Designing an antibody Fv against a Spirochaetales helix-turn-helix transcriptional regulator

The target is a helix-turn-helix transcriptional regulator from Spirochaetales: MINLDKYILTPDEMLHRIADNEKARRKNMHLTQEELARRSGVSLGSLRRFEQTGDISLESLMKIAIVLNETDNLIKLFAESDPEYKSMEELLNAKRRKS

The starting Fv, numbered sequentially along each chain, is: VH: QVQLQESGPGLVKPSQTLSLTCSFSGFSSSTSEYTFGWIRQPSGKGLEWLAHIYWSGSTKYNPSLKSRLTISKDTSKNQVSLKITSVTAADTAVYFCARSDYGASQFADWGQGTLVTVSS VL: DIQMTQSTSSLSASVGDRVTITCRASQDVLKFVSWYQQKPGKAVKLLIYYSSKLQSGVPSRFSGSGSGTDYTLTISSLQQEDFATYFCLQYWSKPRTFGQGTKLEIK

All structures and binding effects here are computed rather than measured, so they may be mistaken.

The first candidate, heavy G103D in CDR-H3, is predicted to weaken binding relative to the starting design, our initial reference. Aspartate adds charge and restricts a flexible backbone, but neither design has a reliable placement on the target, so contacts cannot explain the loss.

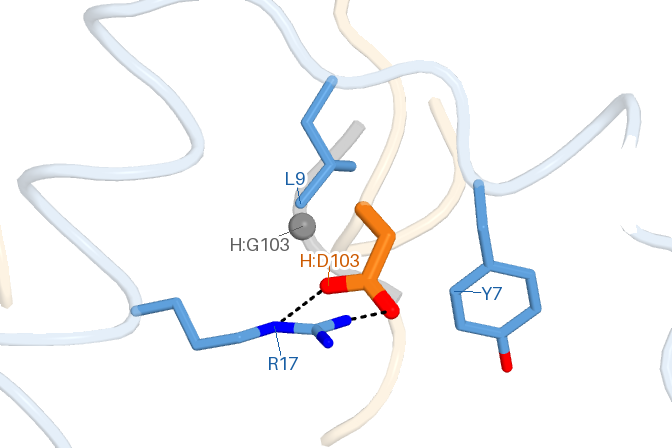
Heavy G103D is shown near target Tyr7, Leu9 and Arg17, with old side chains in gray, new ones in orange and target residues in blue. Each close-up shows one of several predicted models, with close polar atoms joined by dashes; the text follows the consensus of the predictions, so the two can differ.

Heavy S105R with light F32V/Y49K is predicted to be harmful. It adds positive charge to CDR-H3 and the light framework and removes aromatic rings, including one in CDR-L1. The binding position remains uncertain, and no single mutation can be blamed.

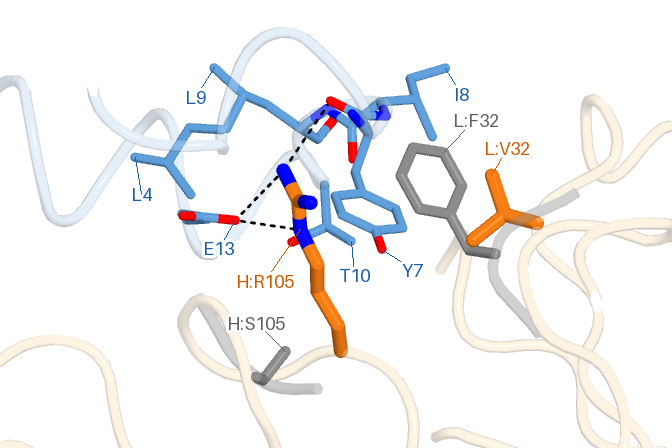
Heavy S105R and light F32V are shown with target Leu4, Tyr7, Ile8, Leu9, Thr10 and Glu13.

With heavy Y54N/S56I/S105K, predicted binding is reduced. CDR-H2 loses a ring and a small polar side chain while CDR-H3 gains a charge, but there are still no trustworthy contacts to interpret.

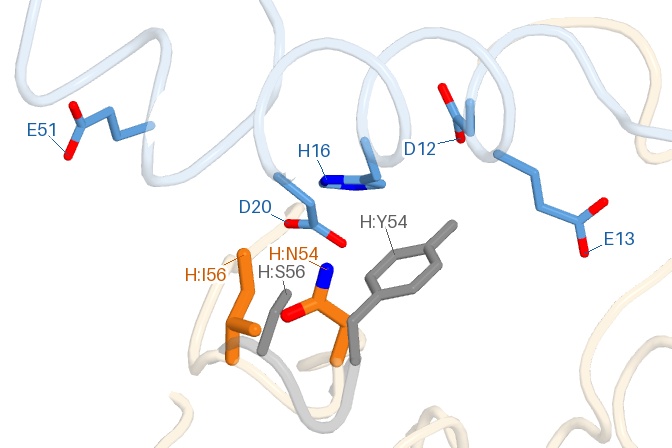
Heavy Y54N/S56I is shown with target Asp12, Glu13, His16, Asp20 and Glu51.

Heavy S105H with light Y50W leaves predicted binding essentially unchanged. Larger side chains in CDR-H3 and CDR-L2 do not settle the Fv on the target, and the reference stays.

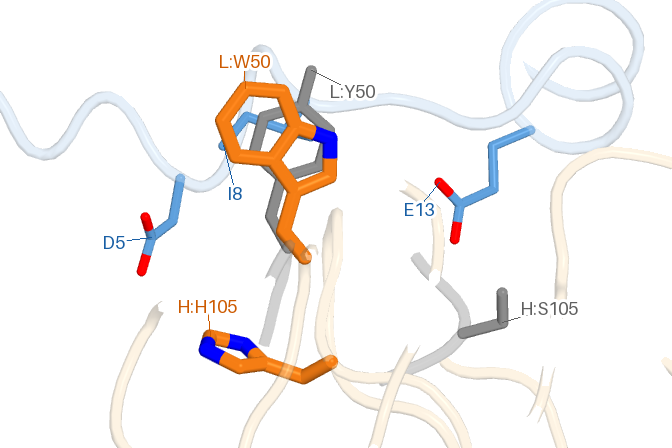
Light Y50W and heavy S105H are shown with target Asp5, Ile8 and Glu13.

Light K53R, in CDR-L2, is predicted to be harmless but no help, and is not kept. The charge is conserved and the placement stays unresolved.

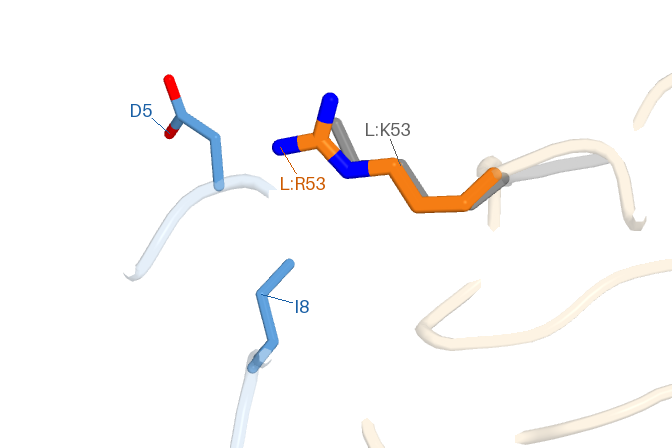
Light K53R is shown with target Asp5 and Ile8.

Heavy Y54N with light Y91W, in CDR-H2 and CDR-L3, is predicted to destabilize the complex. Both candidates lacking heavy Tyr54 have fared worse, which hints that its ring matters, although each carries other mutations and neither docks convincingly.

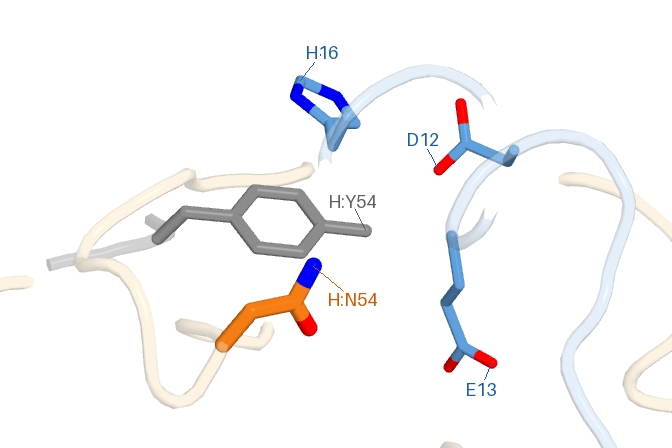
Heavy Y54N is shown with target Asp12, Glu13 and His16.

Heavy K60R/S105R is predicted to strengthen binding greatly and becomes the reference. The Fv now has a well-defined position. Heavy Arg60, in CDR-H2, forms a salt bridge with target Asp12, packs against Asp12 and Thr53, and hydrogen-bonds to the backbone of Gln52 and Thr53. Arginine's broad guanidinium group can engage several acceptors more readily than lysine's amine. Heavy Arg105 makes no lasting target contact, so Arg60 is the likelier contributor, though it is not tested alone.

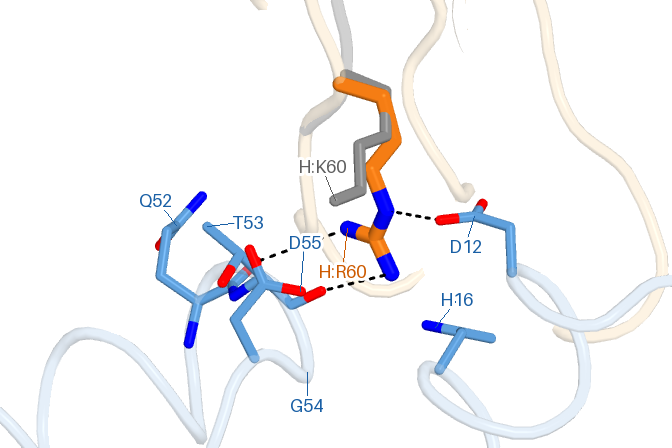
Heavy K60R is shown with target Asp12, His16, Gln52, Thr53, Gly54 and Asp55.

Heavy S58Q, also in CDR-H2, is predicted to stabilize the complex substantially and is carried forward. Serine only grazes target His16, Asp20, Glu51 and Gln52. Glutamine hydrogen-bonds to the His16 backbone and packs against His16 and Gln52, probably because its longer arm spans the gap. The gain comes despite lost hydrogen bonds from heavy Ser56 to target Asp20 and from heavy Arg60 to the Gln52 backbone.

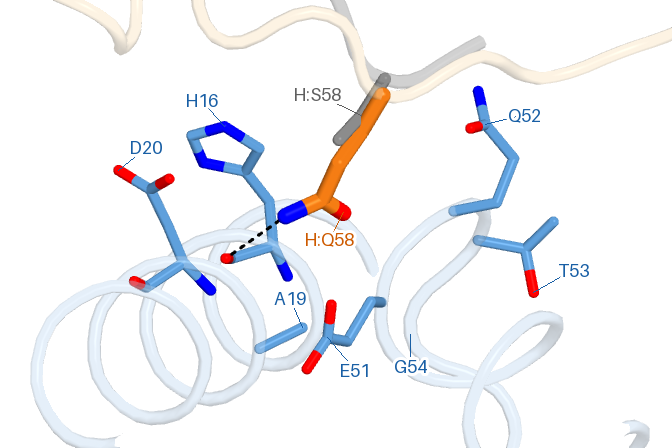
Heavy S58Q is shown with target His16, Ala19, Asp20, Glu51, Gln52, Thr53 and Gly54.

For heavy G103S, predicted binding is about the same, so glycine stays. Its backbone hydrogen-bonds to target Glu13, whereas serine bonds to the backbone of Ile8 and Thr10 and rests against Thr10 and Glu13. Meanwhile, heavy Ala104 loses its backbone bond with Ile8 and heavy Gln106 its bond to Glu13. The gains and losses appear to cancel.

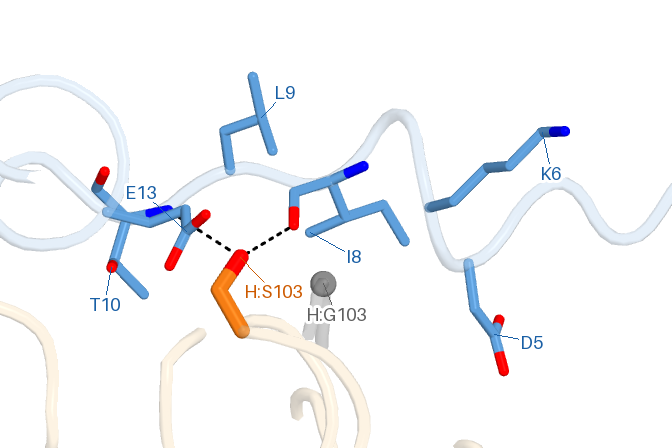
Heavy G103S is shown with target Asp5, Lys6, Ile8, Leu9, Thr10 and Glu13.

Light K94Y, in CDR-L3, is predicted to be very harmful. Lysine lies against target Asp12 and forms a salt bridge with it, while the neutral tyrosine finds no stable contact. Heavy Arg60 also loses its hold on Asp12 and its packing against Thr53. A new salt bridge from light Arg96 to Asp12 and extra CDR-H3 packing do not compensate, suggesting that the exact arrangement of charges matters.

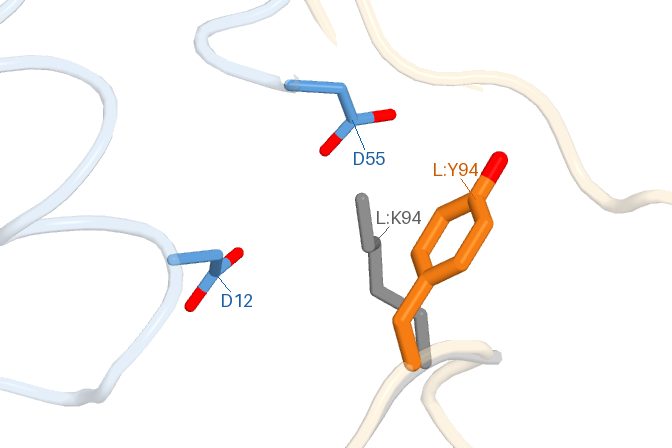
Light K94Y is shown with target Asp12 and Asp55.

Predicted binding falls sharply with heavy Q58T/D101R. Threonine trades glutamine's bond to the target His16 backbone and packing on Gln52 for bonds to His16 and Asp20 and packing on His16 and Thr53. Heavy position 101, in CDR-H3, only brushes Glu13 with either charge. New polar contacts form with Asp12 and Asp20, but heavy Gly103 loses its bond to Glu13 and light Phe32 its packing on Ile8. Either mutation could be responsible.

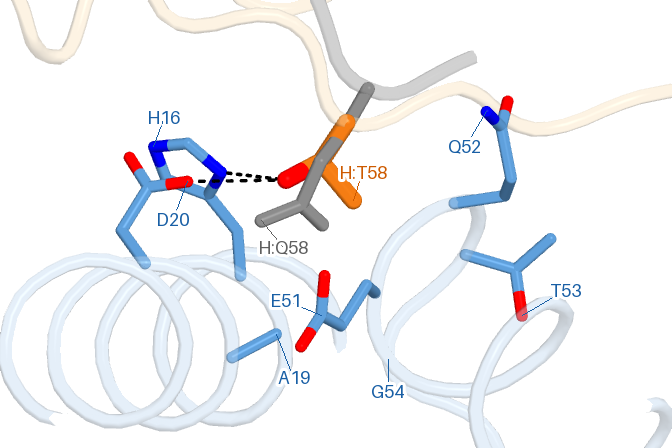
Heavy Q58T is shown with target His16, Ala19, Asp20, Glu51, Gln52, Thr53 and Gly54.

Heavy G57E/Q58F with light Y91S is predicted to destabilize the complex severely. Heavy position 57 keeps its backbone bond to target Gln52. Phenylalanine packs widely, over Leu15, His16, Ala19 and Gln52 to Gly54, but cannot supply glutamine's hydrogen bond. Light Ser91 scarcely reaches Thr10, where tyrosine packed. Heavy Arg60 and Arg105 gain polar contacts, yet heavy Gly103 and Ala104 lose backbone bonds to Glu13 and Ile8. Broader contact at one position does not guarantee a better interface.

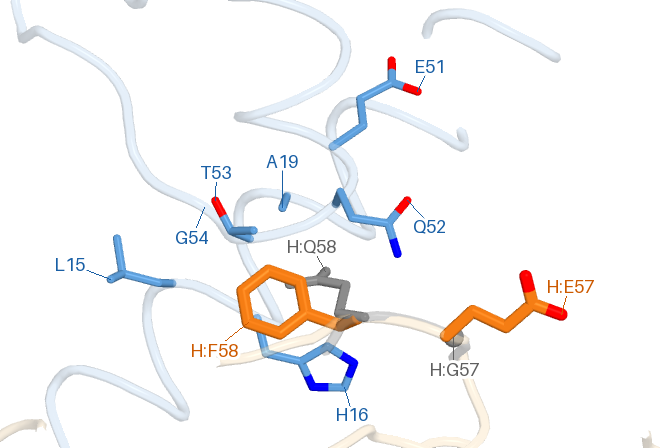
Heavy G57E/Q58F is shown with target Leu15, His16, Ala19, Glu51, Gln52, Thr53 and Gly54.

Heavy G57V with light Y91D is predicted to weaken binding. The backbone bond to target Gln52 again survives, and shortening light Tyr91 again gives up packing on Thr10. That loss is a plausible cause, but valine might also strain a loop that suits glycine.

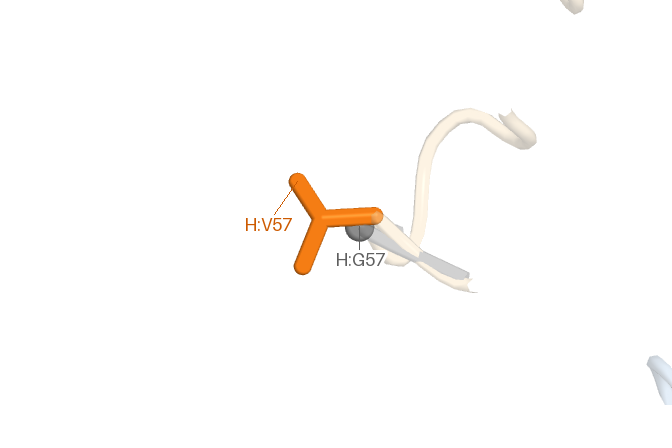
Heavy G57V is shown, with no target residue close enough to be drawn.

With heavy T35Y/A104R and light W92Y, predicted binding is improved, making this the reference. In CDR-H1, where threonine had no persistent contact, heavy Tyr35 packs against target Glu13 and hydrogen-bonds to it. Heavy Arg104 packs on Lys6, replacing alanine's packing and backbone bond with Ile8. Light Tyr92 covers Pro11 as tryptophan did. Heavy His52 gains a bond to Asp12 and heavy Tyr102 engages Glu13, while light Tyr49 releases Asp5. Closer enclosure of Asp12 and Glu13 may explain the gain, but no mutation is isolated.

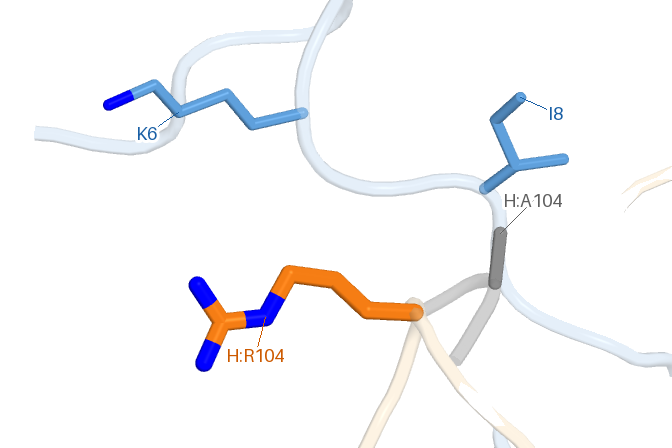
Heavy A104R is shown with target Lys6 and Ile8.

Heavy Q58T on its own is predicted to be harmful. Threonine again bonds to target His16 and Asp20 and packs on His16 and Thr53, giving up glutamine's His16 backbone bond and Gln52 packing. Heavy Trp55 and Ser56 also lose their contacts with His16. New polar contacts with Tyr7, Asp20 and Asp55 do not make up for this, so the longer side chain seems to seat CDR-H2 better.

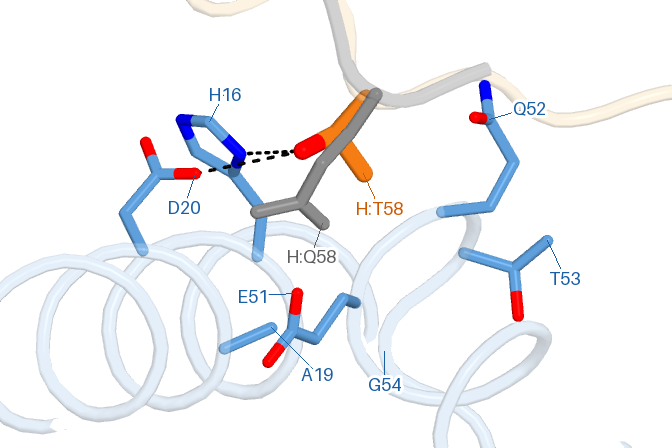
Heavy Q58T is shown with target His16, Ala19, Asp20, Glu51, Gln52, Thr53 and Gly54.

Heavy W55S/Q58T with light K94R is predicted to weaken binding markedly. Serine gives up tryptophan's packing on target His16, and threonine bonds to His16 but packs on Gln52 and Thr53. Light Arg94 retains the salt bridges that lysine makes with Asp12 and Asp55 in the reference, though not its packing on Asp12. Heavy Ser56 packing on His16 disappears, as do bonds from heavy Gly57 to Gln52 and heavy Gln106 to Glu13, while bonds form to Asp20 and Arg17. Uncovering His16 is a likely cost, although the mutations' shares are unknown.

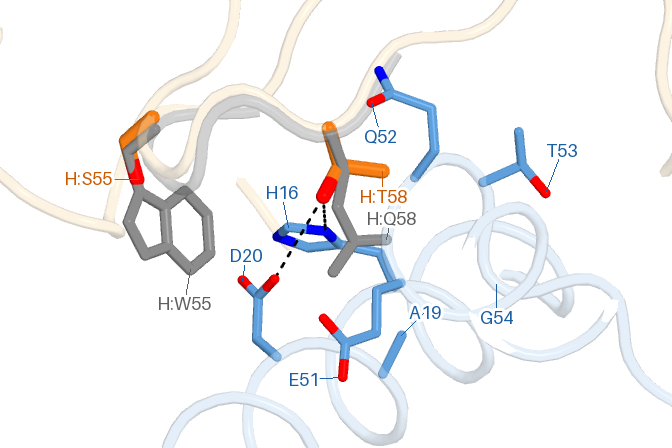
Heavy W55S/Q58T is shown with target His16, Ala19, Asp20, Glu51, Gln52, Thr53 and Gly54.

The best design overall carries heavy T35Y/S58Q/K60R/A104R/S105R and light W92Y, and is predicted to bind far better than the start, with a confidently modelled interface: VH: QVQLQESGPGLVKPSQTLSLTCSFSGFSSSTSEYYFGWIRQPSGKGLEWLAHIYWSGQTRYNPSLKSRLTISKDTSKNQVSLKITSVTAADTAVYFCARSDYGRRQFADWGQGTLVTVSS VL: DIQMTQSTSSLSASVGDRVTITCRASQDVLKFVSWYQQKPGKAVKLLIYYSSKLQSGVPSRFSGSGSGTDYTLTISSLQQEDFATYFCLQYYSKPRTFGQGTKLEIK

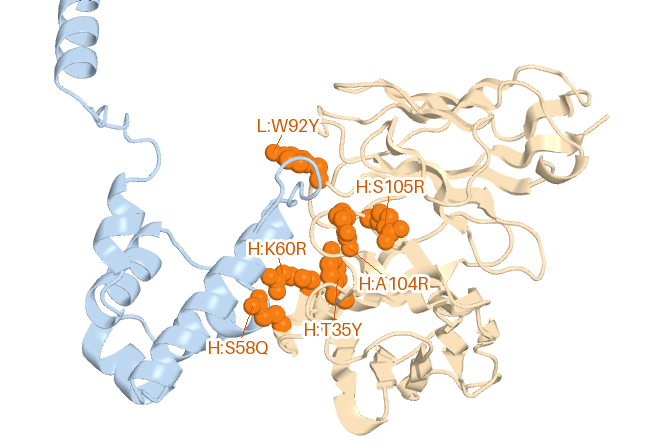
The final complex is shown with the target in pale blue, the binder in pale orange and side chains that differ from the start as orange spheres.

The predictions favor a binder that surrounds the helix bearing target Asp12, Glu13 and His16. Asp12 suits positive side chains at heavy 60 and light 94, here arginine and lysine, supported by hydrogen bonds from heavy His52 and Tyr54. Glu13 suits tyrosines and neutral hydrogen-bond donors, supplied by heavy Tyr35, Tyr102, Gln106 and the Gly103 backbone. His16 is covered by heavy Tyr54, Trp55, Ser56 and Tyr102, with glutamine preferred at heavy 58 to reach its backbone. Heavy positions 57 to 60 also hold target Gln52 and Thr53, while light aromatics at 32, 50, 91 and 92 pack along target Ile8 to Pro11.

The predictions argue most directly against replacing light Lys94 with a neutral ring or shortening heavy Gln58. Less certainly, since these mutations come in groups, they disfavor shrinking heavy Tyr54, heavy Trp55 or light Tyr91 and replacing heavy Gly57. Extra contacts at the edges, such as those to target Asp20, do not appear to repay a looser hold on the central helix.